# Changing a minibinder for a Sphingomonas DUF1877 protein

The target is a DUF1877 family protein from Sphingomonas.

Target sequence: MGMVWVVRAASDDDVVSLRADPESIYDFVNPEDLSPDYQILDLDKQWHAVHFLLTGSAGPVDSPLSFILGTYEEVGPDHGYGPAWFIPSEAIRAFHSALAKHSDEEWARRYDASTAVAEQVYLAETLADEGEEALTFLQSDIARLRSFVRKVVEAGKHAFALIT

Starting minibinder: NRRLRRRLNEYKQAYLDGKLDAIGYYREAIAITEQFRDAAAEAGEELAAEVEYYELQIKRFRKLLAKAQ

Folding the sequences together gives this model.
Amino acid sequence: MGMVWVVRAASDDDVVSLRADPESIYDFVNPEDLSPDYQILDLDKQWHAVHFLLTGSAGPVDSPLSFILGTYEEVGPDHGYGPAWFIPSEAIRAFHSALAKHSDEEWARRYDASTAVAEQVYLAETLADEGEEALTFLQSDIARLRSFVRKVVEAGKHAFALIT
Amino acid sequence: NRRLRRRLNEYKQAYLDGKLDAIGYYREAIAITEQFRDAAAEAGEELAAEVEYYELQIKRFRKLLAKAQ
């Protein structure tokens, strides 16, 4: 069992519809019948390690880089790991701009598995056991996150995220 | 199991990114889920509920694969 973080881009019309029927948000973000058109990013169980790599902290920080652990409006019912979070387009733009200031090589220099374990980052001991392979996958996760937010900003959309 | 789970997520994300078509994704998802099911089955009755869960997921992926073809 574990906690998976998933996010889906939401147009203005999607937001109106989902707020009118908040019980549908879970299936919106986590549909059984997937499509590339849905603009979904699934960080699996690596979300906390990604947050740590981006911010240097296991907890939320006062920075746009704290995107995964940002302070967002909770919408709809608790689906087991809490409700969904509404991420407004402004937060996505701020994160996109902040990411643009950093190279992918910077994440490799920041990576410190023993500090991640000491700060109780989710599954940090597993990542430490994997060594350099874990870093390679975290860099890939950040590159995918960068691409996702760029496309969402270009489309002028919001997003809903949840843990499942 | 960690490497199999990671591979399954990589295929899923490749499909979501448009780098892998639906047929390719569902074939790999079936193959990986069969490996999860077979590993659980080796534990016998202890993991019978997990075996049933994986068999349901394989059935769902096969329906989606057939739909994509």

Nothing here was measured: every structure and every effect on binding comes from a prediction model.

1. Carrying R6S+L16I, the binder is predicted to attach to the target less firmly than the starting design, our first incumbent. Both changes lie in the binder's first helix, where one removes a positive charge and the other shifts the branch point of a hydrophobic side chain. The model cannot place either design on the target with confidence, so no contacts explain the drop.

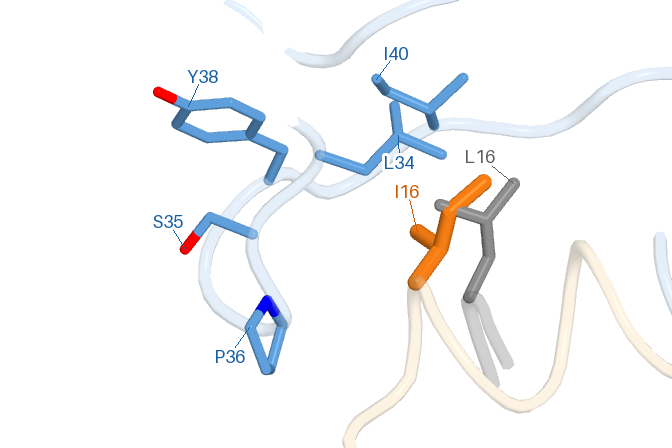
L16I near target L34, P36 and I40, with the old side chain in gray, the new one in orange and target residues in blue. Here and below, any dashes link polar atoms that lie close in one sampled model; some don't hold up in repeat predictions, and the text doesn't count them.

2. In terms of predicted binding, Q13P makes the binder inferior to the incumbent. Proline lacks the backbone NH that a helix needs for hydrogen bonding, so it may disturb the first helix. That is only an inference, since the binder's position remains uncertain.

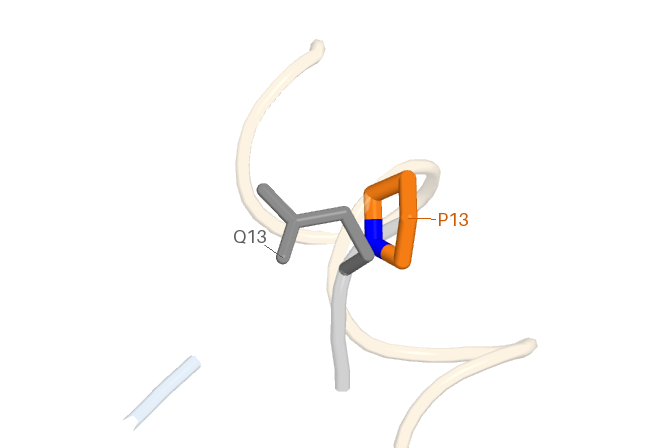
Q13P, with the old binder laid onto the new pose and no target residue close enough to draw.

3. When introduced into this binder, Q13S+Y15F is expected to impair binding. The pair shortens one polar side chain in the first helix and strips the hydroxyl from another. With no dependable pose before or after, neither change can be tied to a lost interaction.

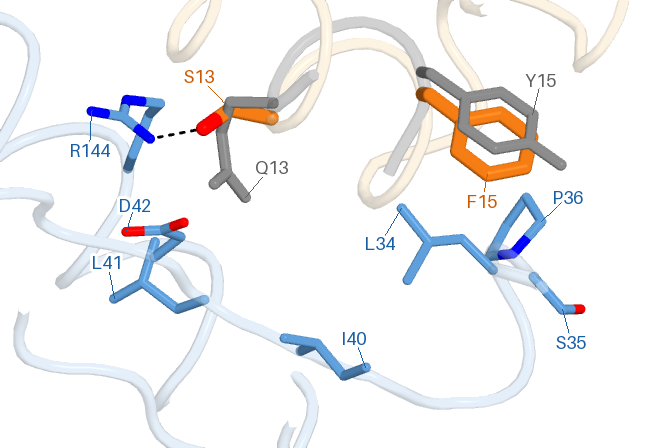
Q13S and Y15F, with target residues including L34, I40, D42 and R144.

4. With Q13R+L20P, the modelled binder holds the target less firmly. It gains a long, positive side chain in the first helix and a proline in the loop that follows. The docking is still unresolved, leaving the cause open.

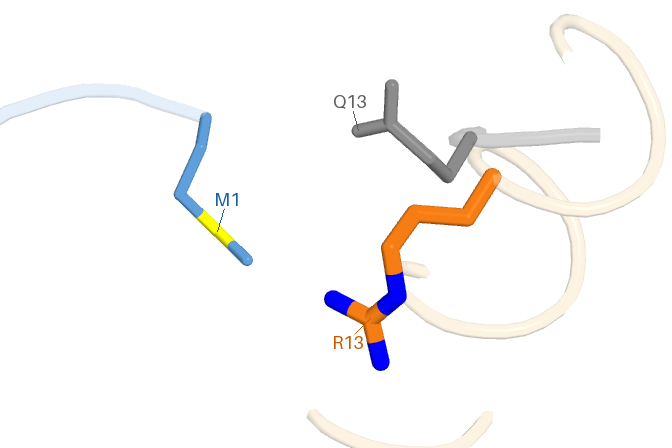
Q13R and target M1, with the old binder laid onto the new pose.

5. D17G+Y26F leaves the binder behind the incumbent in predicted binding. Glycine may loosen the first helix, while phenylalanine removes a hydrogen-bonding group from the second. Again there are no trustworthy contacts to check these ideas against, and the starting design stays.

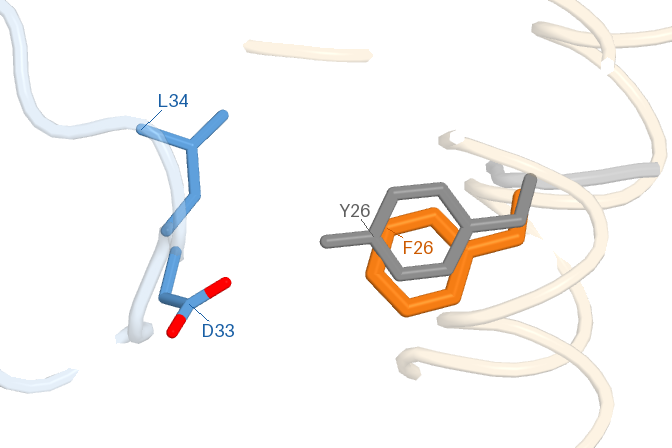
Y26F beside target D33 and L34.

6. Q13H is predicted to improve binding greatly, and this variant becomes the incumbent. The binder now settles into a definite pose. H13 hydrogen-bonds to the backbone of D42, on a target strand, and rests against both D42 and R144, the latter on a target helix. Histidine's compact ring can offer a hydrogen bond and a flat packing surface at once, a combination that glutamine, proline, serine and arginine may not supply in the right geometry.

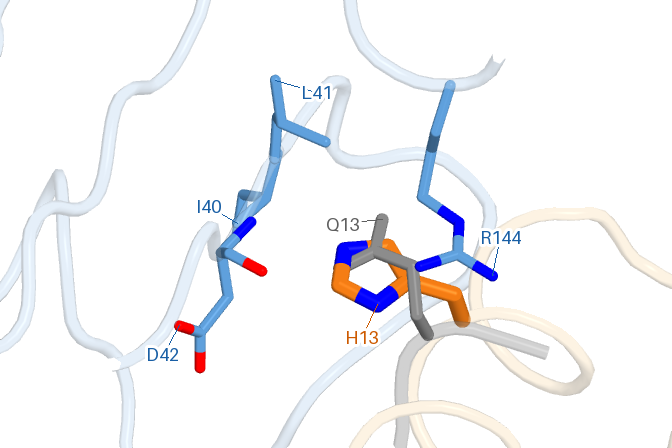
Q13H among target I40, L41, D42 and R144.

7. Carrying R2F+E10D, the binder should attach more firmly according to the model, and both changes are kept. In the first helix, R2 lay against target T126 and formed a salt bridge with E130. F2 spreads across a broader, partly hydrophobic patch made of Q46, T126, L127, E130 and F137. Its binder neighbor R3 takes over the bridge to E130 and also leans on F137.

   Farther along the helix, E10 only grazed target F137 and R144, whereas the shorter D10 forms a salt bridge with R144. Better packing and better charge pairing are both plausible contributors, and this variant cannot separate them.

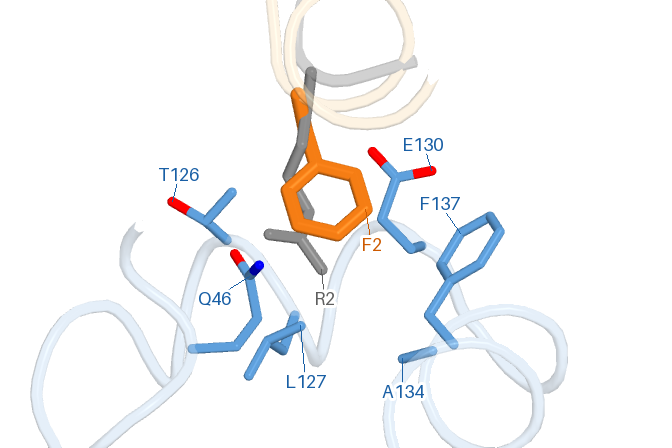
R2F with target Q46, T126, L127, E130, A134 and F137.

8. For predicted binding, Y53F puts the binder on par with the incumbent, and it is not adopted. Y53, in the third helix, rests against target M1. Without the hydroxyl, F53 has no consistent contact with the target, which suggests that this interaction contributes little.

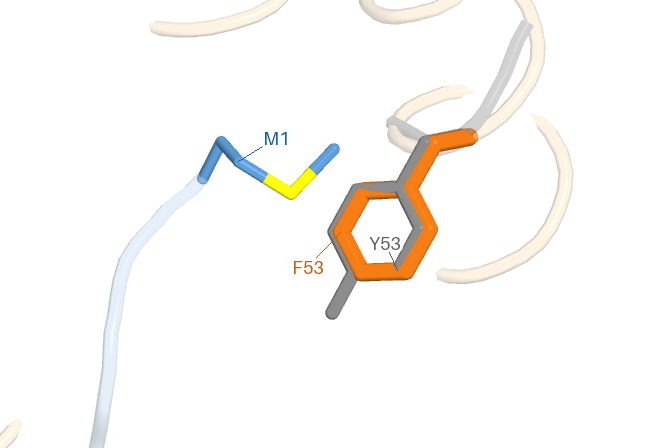
Y53F and target M1.

9. Introducing F2N+R6S severely impairs predicted binding, and the model no longer finds a reliable pose. The small, polar asparagine replaces the ring that covered target L127 and F137. Serine replaces an arginine that lay against F137, hydrogen-bonded to its backbone and formed a salt bridge with target D141. Relieving the like-charge encounter between binder R6 and target R144 evidently does not compensate, though the loss cannot be divided between the changes.

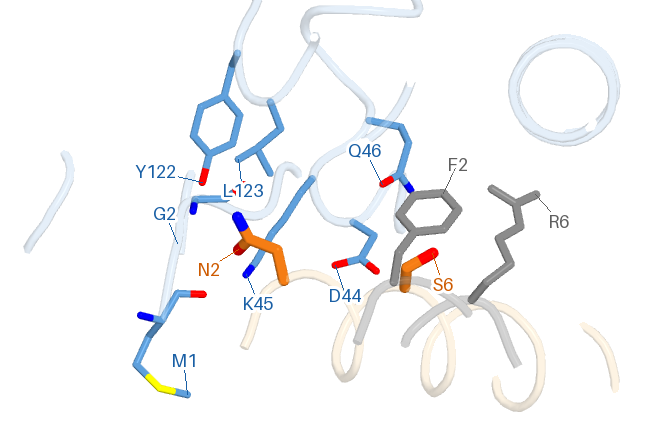
F2N and R6S, with the variant laid onto the earlier design's pose and target residues including D44, K45, Q46 and L123.

10. With R60E, the binder is expected to attach about as firmly as before, so the incumbent stands. R60, in the third helix, touches E32 in a target loop and hydrogen-bonds to its backbone. E60 instead brings a negative charge close to that glutamate, and binder Y15 loses contact with target S35. These changes look unfavorable, so the level outcome suggests that little depends on the arginine.

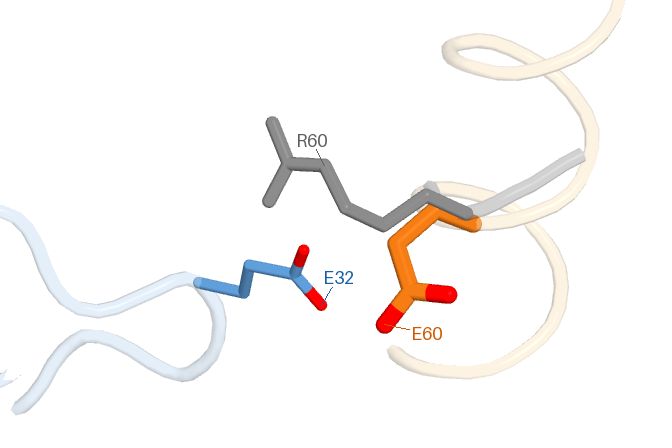
R60E beside target E32.

11. R5A makes the binder roughly the incumbent's equal in modelled binding, and it is not kept. R5, in the first helix, forms a salt bridge with target D44 but also presses against the positively charged K45. Alanine only brushes D44. It may be that losing an attraction and a repulsion together costs almost nothing.

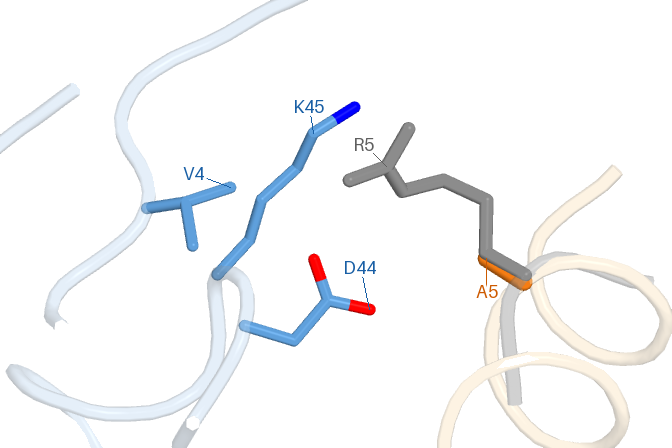
R5A with target V4, D44 and K45.

12. When introduced into this binder, N9A is predicted to weaken binding drastically. N9 sits one helical turn from H13 and also hydrogen-bonds to the backbone of target D42. Alanine's side chain cannot form such a bond, and the pose becomes uncertain. Because this change is made alone, it is good evidence that the modelled interface depends on N9, probably to help hold the first helix against the target strand.

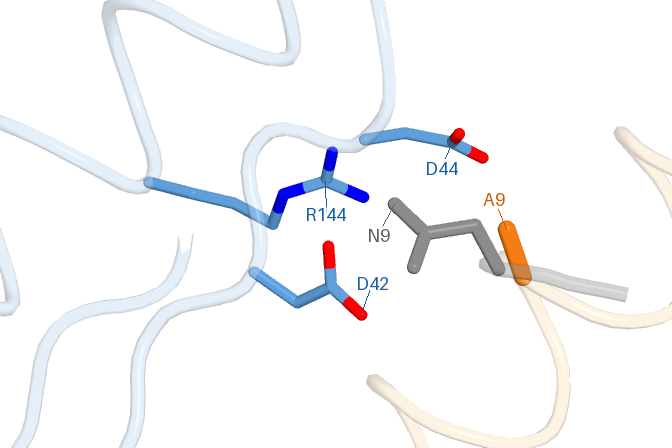
N9A with target D42, D44 and R144.

13. Carrying F36L+R60I, the binder is predicted to grip more firmly, and it becomes the incumbent. Position 36, in the second helix, makes no lasting target contact as either phenylalanine or leucine, so any effect there is presumably indirect. I60 still lies against target E32 but gives up the backbone hydrogen bond. The contacts do not explain the gain, and neither change can claim it alone.

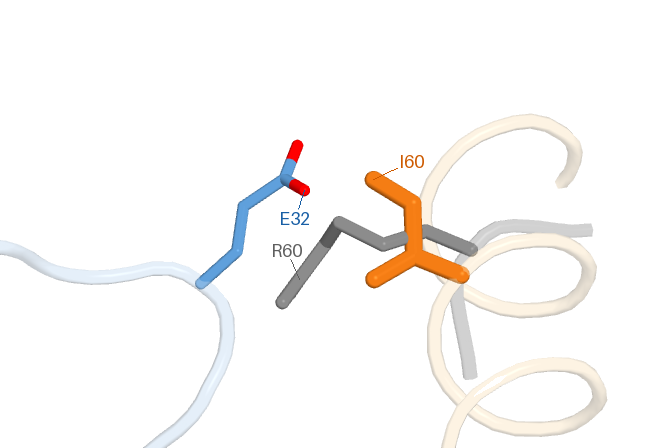
R60I beside target E32.

14. In terms of binding the target, F2M+K12R is computed to be far inferior to the incumbent. Binder M2 merely skims target Q46, T126 and E130, losing the ring's contacts with L127 and F137, while binder R3 loses its bridge to E130. In the first helix, R12 keeps the lysine's contact with target L34 and its salt bridge to D42, but no longer nestles against D42. The larger visible loss is at position 2, hinting that a flexible hydrophobic chain is a poor substitute for the ring, although K12R may share the blame.

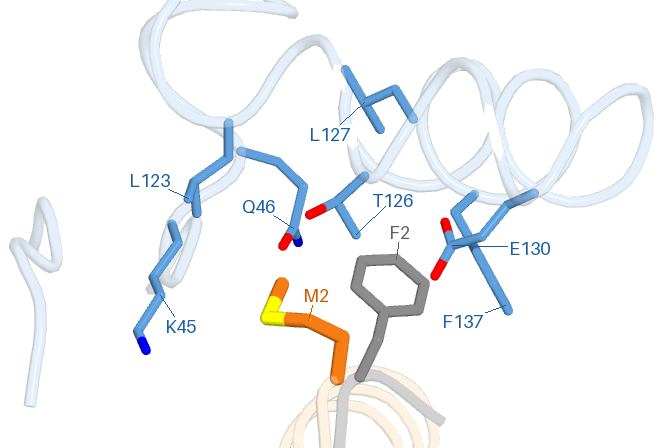
F2M with target residues including Q46, T126, L127, E130 and F137.

15. Introducing R5Y+I60R impairs binding in the model. Y5 gives up the salt bridge to target D44 and makes only glancing contact with M1, D44 and K45. R60 regains its hydrogen bond to the backbone of target E32. Since alanine was tolerated at position 5, the missing bridge is an unlikely sole cause. Tyrosine's bulk, the loss of isoleucine or both could be responsible.

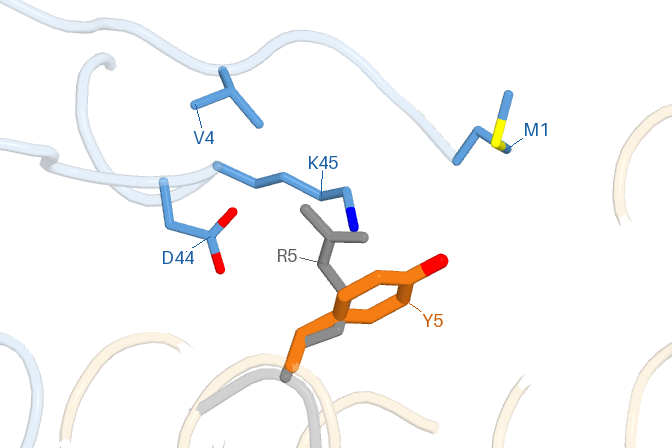
R5Y with target M1, V4, D44 and K45.

16. With K12R+I60Y, the binder is expected to attach much less firmly, and no reliable pose survives. K12 had fitted against target L34 and D42, pairing with the aspartate's charge, while I60 touched E32. Both replacements are bulkier and might crowd these sites. K12R has now appeared in two large predicted losses, which casts suspicion on it without isolating its effect.

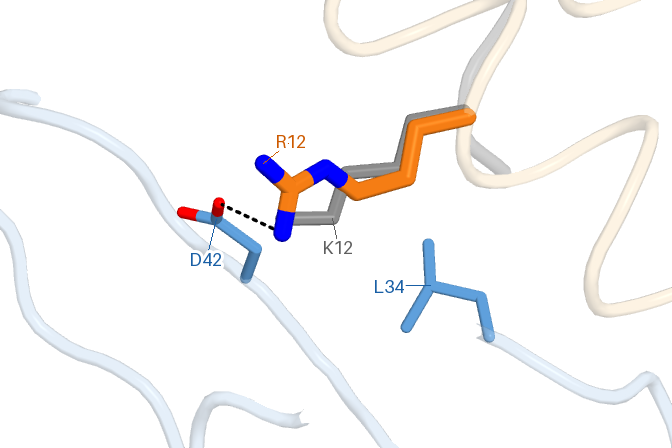
K12R beside target L34 and D42.

17. F2D+R3P leaves the binder far below the incumbent in predicted binding. D2 abandons the patch that phenylalanine covered and only grazes target E130, itself negatively charged. P3 makes no lasting contact, whereas R3 lay against E130 and F137 and formed salt bridges with E130 and E133. Binder R6 also loses its hydrogen bond to the F137 backbone, and H13 its contact with target L41. Disrupting the start of the helix seems to loosen contacts farther along it.

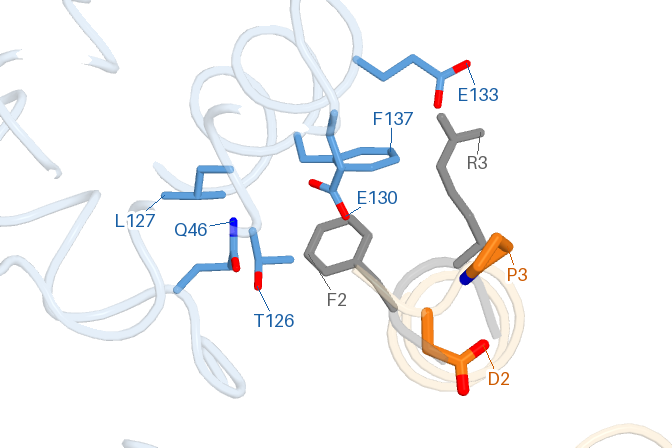
F2D and R3P with target Q46, T126, L127, E130, E133 and F137.

The best design overall is the variant from step 13, which carries R2F+E10D+Q13H+F36L+R60I. It has a confidently modelled interface and is predicted to bind far better than the starting design.

Final sequence: NFRLRRRLNDYKHAYLDGKLDAIGYYREAIAITEQLRDAAAEAGEELAAEVEYYELQIKIFRKLLAKAQ

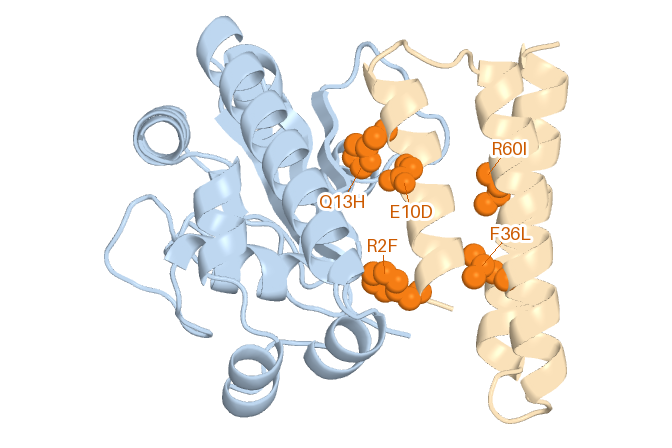
The whole final complex, with the target in pale blue, the binder in pale orange and the side chains that differ from the start as orange spheres.

For this target, the predictions favor an interface carried mainly by the binder's first helix. The clearest preferences are asparagine at position 9 and histidine at 13, both hydrogen-bonding to the backbone of target D42 and each supported by a change made alone. Position 2 appears to want an aromatic ring over target L127 and F137. Around these, the favored design matches the target's charges: binder R3 pairs with E130 and E133, R6 with D141, D10 with R144, and K12 with D42. The evidence for the ring and these pairings comes from combined changes, so their individual worth is less certain.

Binder Y15, L16, Y25, Y26, L64 and K67 extend the modelled interface over target D33, L34, P36 and I40, though none is tested alone. Positions 5, 53 and 60 each tolerate a substitution, even one that removes a contact. Leucine at 36 and isoleucine at 60 are favored as a pair.

The predictions argue against alanine at position 9, proline in the first helix, and replacing F2 with a small polar, acidic or flexible side chain. They also suggest caution with shortening R6, with arginine at 12 and with tyrosine at 5 or 60.